Student: A tyrosine on a loop, with an arginine beside it, marks this site on a DUF1488 domain-containing protein from Gammaproteobacteria.

The target is: MNNEYRGMSVSAIKELVKNTDKNIVAIAKPYCGSFLQGQGYILNIVDGDQVFIVASYRSNMKLYKRADALLNDAHDMGLTSVRFDFEPNEN

The starting minibinder is: SKIFRSINSLENRLDELYEEAKDKKLREKIYALGDKLEVLMEEAEQVEDEENPEIKKEIKKIKKEIAKAKKEIKKVKKEIENQ

Co-folded model of the target and the binder:
Amino acid sequence: MNNEYRGMSVSAIKELVKNTDKNIVAIAKPYCGSFLQGQGYILNIVDGDQVFIVASYRSNMKLYKRADALLNDAHDMGLTSVRFDFEPNEN
Amino acid sequence: SKIFRSINSLENRLDELYEEAKDKKLREKIYALGDKLEVLMEEAEQVEDEENPEIKKEIKKIKKEIAKAKKEIKKVKKEIENQ
């Protein structure tokens, strides 16, 4: 429980990307929420040792129902690529 | 599809407006619009075959509701600018 997910809005991540020289890594993952939430994708933003989840005023974790919306947000943030991690490998 | 990106763009706009809104009633309006967009996202999720005439009719309905939501969001933006 020491690795808390920190939520950041799309606009806040855009400012982070704009104002840093660091490589920001975007990692998209399938996510199966509760029965009421349904399925979709989440977007993680890795800034060095820190991992943020794209969030909104409605949720600490933005659930994208379609990947094209996720990719559009990543592009708006100023990112040039997104890695999709579809399922855990035998790592 | 453009529908998912359009709804998502409006959600992001509501997120920005929520950060700027200081009035509880404005925040409640933003949440209500967010609920509307969530319903539209669920409706868009069930549209699979854009070439089907009945599906085309549903897509047109969803596009009209998105345009209506966009107008409502612009009104909230003006209210925030005047707070």

How do they meet?

Tutor: Every structure and outcome we discuss is computed, not measured. Two binder helices surround the target's Tyr57. On the first, Asn8 and Asn12 hydrogen-bond to target Lys62 and Asp73, while Arg5 pairs with target Asp68. On the second, Asp35 and Glu38 form salt bridges with target Arg58.

Student: What comes of editing the binder's isoleucine 3 to leucine and isoleucine 30 to valine?

Tutor: The design ranks about the same, so the start remains the current lead. Position 3 has no steady contact either way. The smaller Val30 still rests against target Tyr57, though its backbone hydrogen bond is gone.

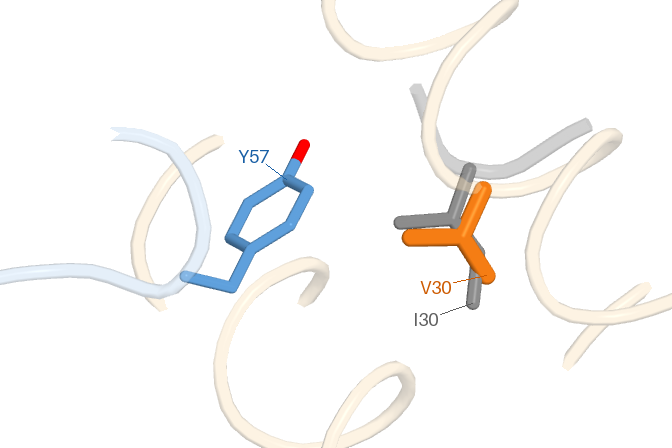
Isoleucine 30 to valine beside target Tyr57, with the old side chain gray, the new one orange and the target blue. These views use one predicted model apiece and draw its polar contacts as dashes; the text goes by what most predictions agree on, which may be fewer bonds.

Student: And asparagine 12 to tyrosine with aspartate 15 to asparagine?

Tutor: Predicted affinity decreases sharply, and no reliable pose emerges. Asn12 normally bonds to target Lys62 and Asp73, and Asp15 to the backbone of target Tyr57. A bulky ring may disrupt that polar network, but either edit could be responsible.

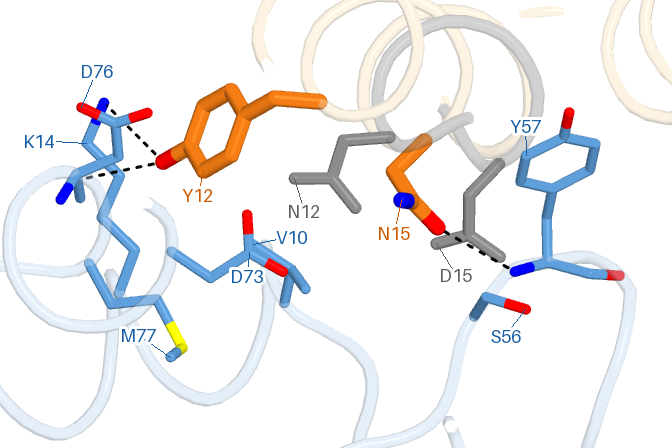
Asparagine 12 to tyrosine and aspartate 15 to asparagine, near target Val10, Tyr57 and Asp73.

Student: What about phenylalanine 4 to tryptophan, arginine 5 to lysine and aspartate 35 to glutamine?

Tutor: This ranks worse. Trp4 touches more of the target, but the salt bridges from position 5 to target Asp68 and from 35 to target Arg58 disappear. The added surface apparently cannot make up for them.

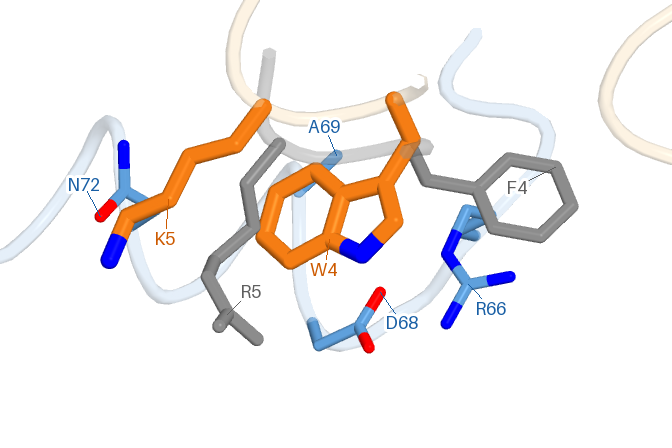
Phenylalanine 4 to tryptophan and arginine 5 to lysine, near target Arg66, Asp68 and Asn72.

Student: The next step takes asparagine 8 to serine, aspartate 35 to methionine and glutamate 45 to arginine.

Tutor: That is expected to be a much weaker binder, and its placement is uncertain. Serine may be too short to reach target Lys62 and Asp73. Methionine removes a charge facing target Arg58, and arginine brings a like charge toward target Lys65.

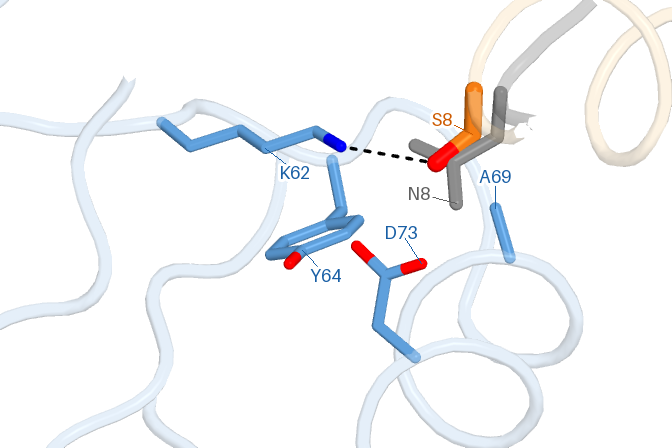
Asparagine 8 to serine, near target Lys62, Ala69 and Asp73.

Student: How about serine 1 to proline and glutamate 45 to tyrosine?

Tutor: It ranks lower. Position 1 only grazes target Asp68 either way. Tyr45 loses most of the contact with target Lys65, which plausibly prefers an acid, and binder Arg5 loses its salt bridge too.

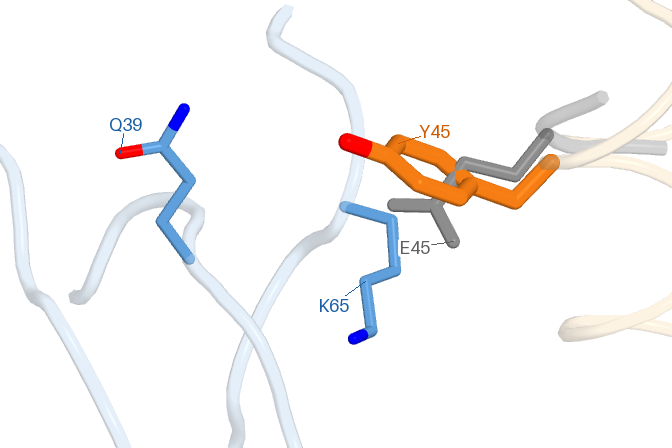
Glutamate 45 to tyrosine, near target Gln39 and Lys65.

Student: Glutamate 16 to alanine, glutamate 19 to lysine and tyrosine 31 to phenylalanine?

Tutor: Predicted affinity is essentially unchanged, and the edits are not kept. Ala16 gives up a marginal contact, while Lys19 bonds to target Ser11 as well as Ser9. Phe31 lacks the hydroxyl that bonds to target Tyr57's backbone but retains the ring's packing, so that bond seems dispensable here.

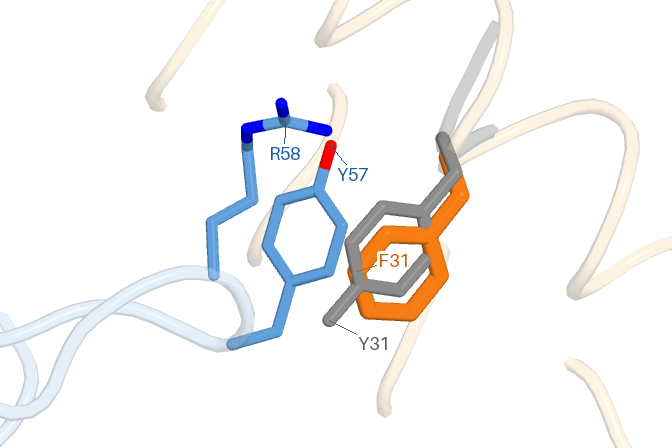
Tyrosine 31 to phenylalanine, beside target Tyr57 and Arg58.

Student: What follows from asparagine 12 to glutamate, aspartate 15 to methionine and tyrosine 18 to phenylalanine?

Tutor: The design ranks far worse, with no trustworthy pose. Glu12 might repel target Asp73, and methionine cannot replace aspartate's hydrogen bond to target Tyr57. Phe18's share is unclear.

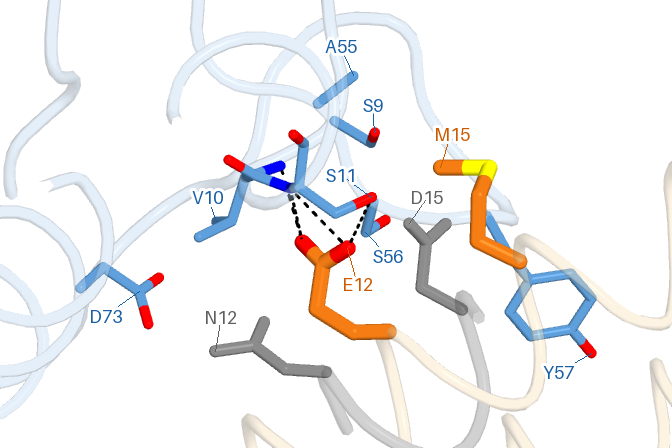
Aspartate 15 to methionine and asparagine 12 to glutamate, near target Ser56, Tyr57 and Asp73.

Student: And arginine 5 to valine with asparagine 12 to tryptophan?

Tutor: Predicted affinity decreases greatly, leaving the binding geometry unresolved. Valine cannot pair with target Asp68, and tryptophan is probably too large for Asn12's place against target Val10.

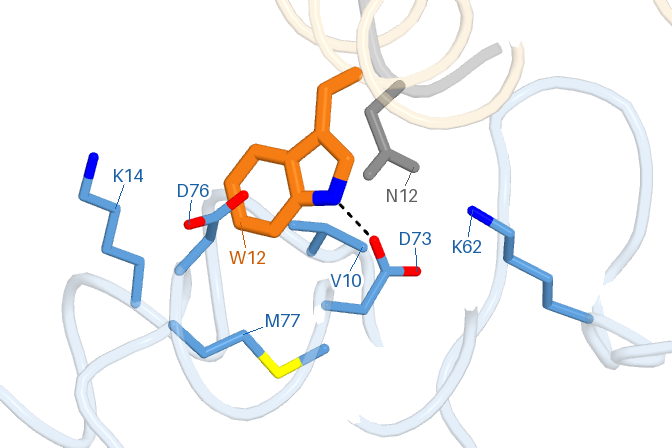
Asparagine 12 to tryptophan, near target Val10, Lys62 and Asp73.

Student: What of glutamate 11 to leucine and leucine 14 to phenylalanine?

Tutor: A weaker binder is expected. Position 11 remains marginal, and 14 still lies against target Tyr57, so local contacts explain little. Farther off, binder Arg5 loses its salt bridge and Glu45 its packing against target Lys65.

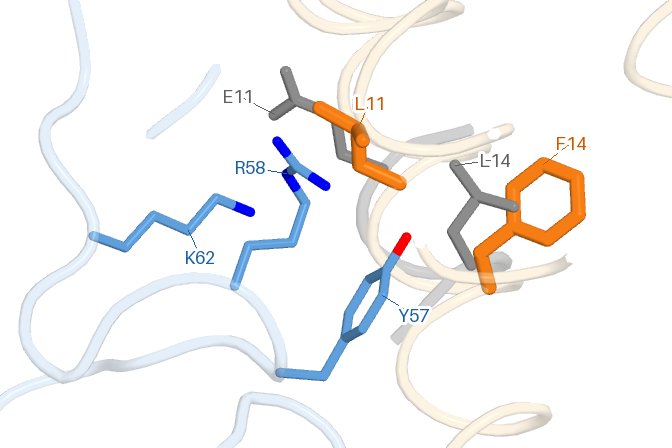
Leucine 14 to phenylalanine and glutamate 11 to leucine, near target Tyr57, Arg58 and Lys62.

Student: Now asparagine 12 to glutamine, glutamate 19 to aspartate and glycine 34 to tyrosine?

Tutor: This ranks far lower and cannot be placed with confidence. Even one extra carbon at 12 may misalign the amide, or Tyr34 may crowd target Tyr57 and Arg58. This step cannot separate the edits.

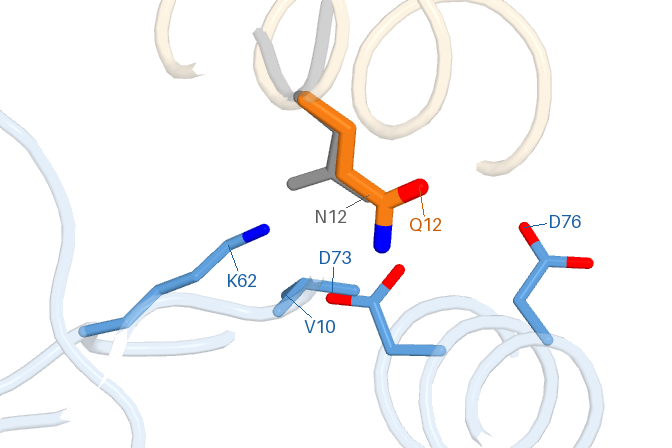
Asparagine 12 to glutamine, laid onto the earlier design's pose, near target Val10, Lys62 and Asp73.

Student: Alanine 32 to threonine and glycine 34 to methionine?

Tutor: The pair ranks much worse, without a dependable pose. Ala32 has no steady contact, and Gly34 just brushes target Tyr57 and Arg58. Methionine may not fit among its present neighbours, or the branched threonine may strain the helix.

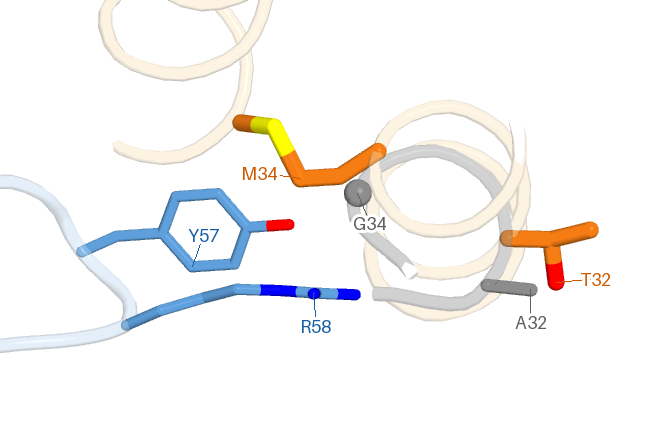
Glycine 34 to methionine and alanine 32 to threonine, with target Tyr57 and Arg58.

Student: What if isoleucine 30 to valine is combined with glutamate 45 to tyrosine?

Tutor: Predicted affinity decreases. Val30 again loses its backbone bond to target Tyr57, and Tyr45 hardly reaches target Lys65. Since the first step tolerates Val30, Tyr45 is the likelier cause.

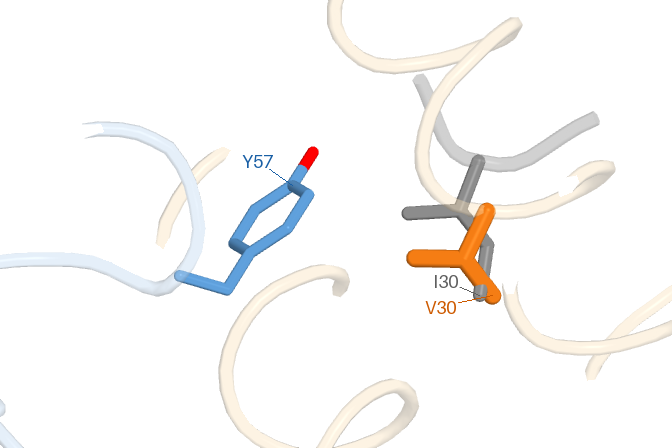
Isoleucine 30 to valine, beside target Tyr57.

Student: And tyrosine 31 to leucine, glycine 34 to glutamine and aspartate 35 to glutamine?

Tutor: That is expected to be a far weaker binder, so the start is still the current lead. No pose is convincing, but removing both a ring and a charge facing target Tyr57 and Arg58, while adding bulk, plausibly spoils the fit.

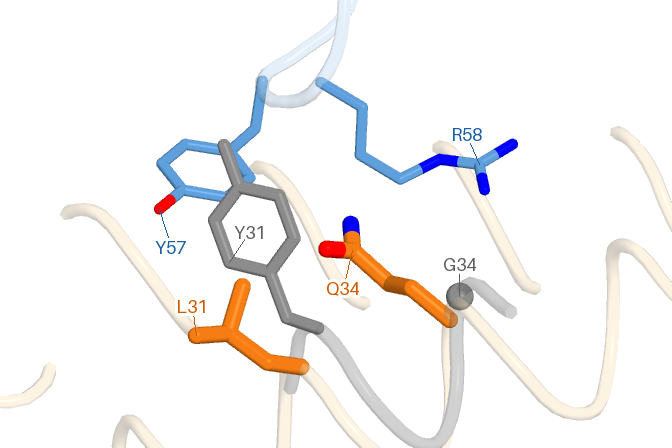
Tyrosine 31 to leucine and glycine 34 to glutamine, beside target Tyr57 and Arg58.

Student: How do tyrosine 31 to aspartate and methionine 41 to glutamate fare?

Tutor: The design ranks better and becomes the current lead. Asp31 trades ring packing for a salt bridge with target Arg58, keeping its backbone bond there. Glu41 settles against target Lys65, which methionine only skims. Both acids face positive charges, so either or both may help.

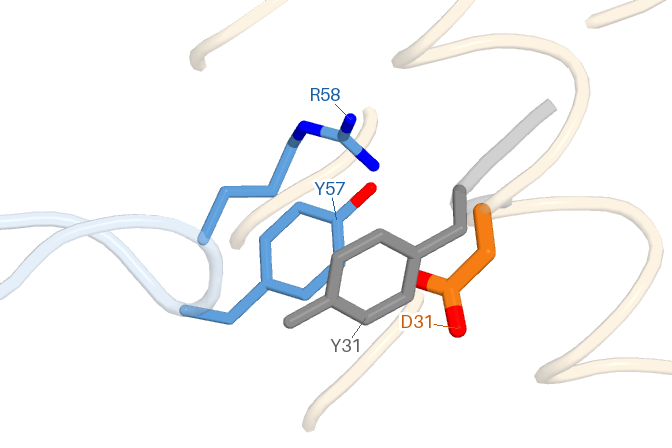
Tyrosine 31 to aspartate, beside target Tyr57 and Arg58.

Student: From there, what about tyrosine 18 to histidine, glycine 34 to methionine and glutamate 45 to aspartate?

Tutor: Predicted affinity increases, and all three edits join the current lead. His18 stays against target Tyr57, and Met34 packs against that ring and target Arg58. Asp45 keeps the salt bridge to target Lys65 and adds one to Arg66. Target Tyr57 also gains a hydrogen bond from binder Asp31 while losing Ile30's. Met34 perhaps fits now because the bulky Tyr31 is gone, or because Thr32 is absent.

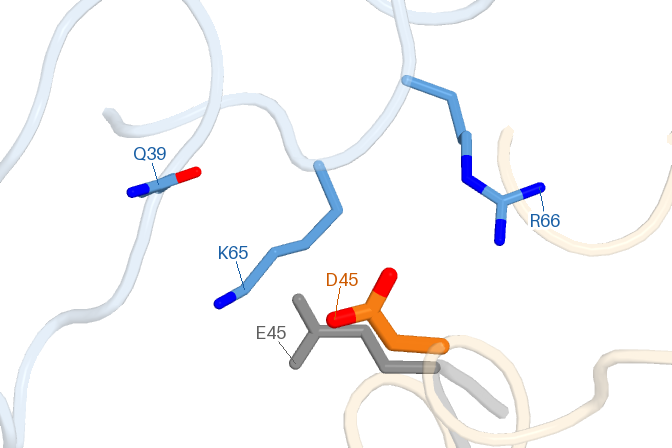
Glutamate 45 to aspartate, near target Lys65 and Arg66.

Student: Glutamate 41 to glutamine, alanine 44 to isoleucine and valine 47 to threonine?

Tutor: This ranks lower than the current lead. Gln41 loses the contact with target Lys65, while 44 and 47 remain marginal or uninvolved. That suggests the charge at 41 matters.

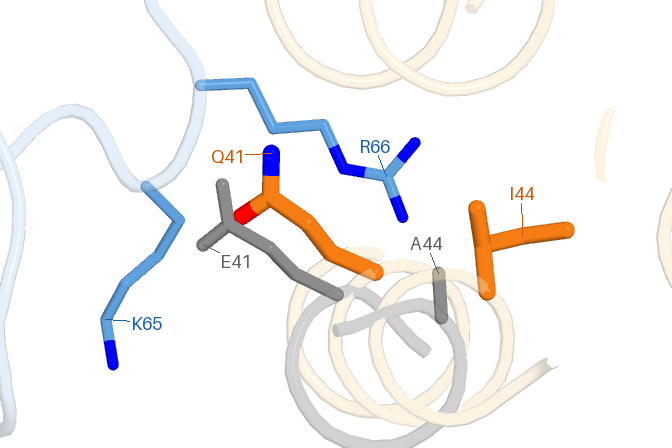
Glutamate 41 to glutamine and alanine 44 to isoleucine, near target Lys65 and Arg66.

Student: And glutamate 16 to proline with glutamate 38 to isoleucine?

Tutor: The ranking hardly moves, and the current lead stays. Pro16 loosens the contact with target Ser11, and Ile38 gives up a salt bridge to target Arg58. Other binder acids near that arginine may be enough.

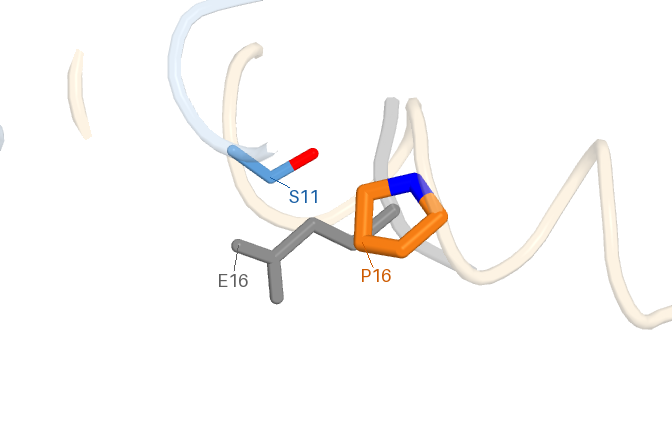
Glutamate 16 to proline, beside target Ser11.

Student: Which design is best overall?

Tutor: The one carrying His18, Asp31, Met34, Glu41 and Asp45, which is expected to be a far stronger binder than the start.

Its sequence is: SKIFRSINSLENRLDELHEEAKDKKLREKIDALMDKLEVLEEEADQVEDEENPEIKKEIKKIKKEIAKAKKEIKKVKKEIENQ

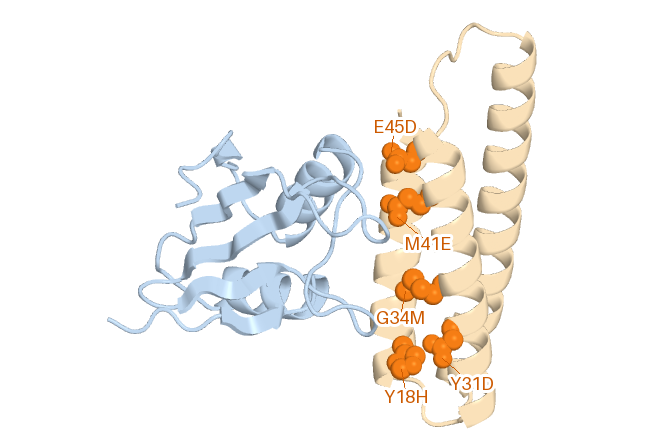
The whole final complex, with the target pale blue, the binder pale orange and side chains that differ from the start as orange spheres.

Student: So what does this target want from a binder?

Tutor: On the first helix, the predictions favor compact amides at 8 and 12 for target Lys62 and Asp73, arginine at 5 for target Asp68, and aspartate at 15 for the backbone of target Tyr57. Around that tyrosine they favor a ring at binder position 18, an aliphatic residue at 30, and methionine at 34 when accompanied by the small Asp31. Along the second helix they favor acids: Asp35 for target Arg58, and Glu41 and Asp45 for the target's Lys65 and Arg66 patch. Binder positions 16 and 38 look more forgiving.

Because the edits come in groups, single-residue lessons are inferences. Still, the predictions argue against replacing Asn12, removing the charges at 5, 35, 41 or 45, or enlarging position 34 while 31 remains bulky.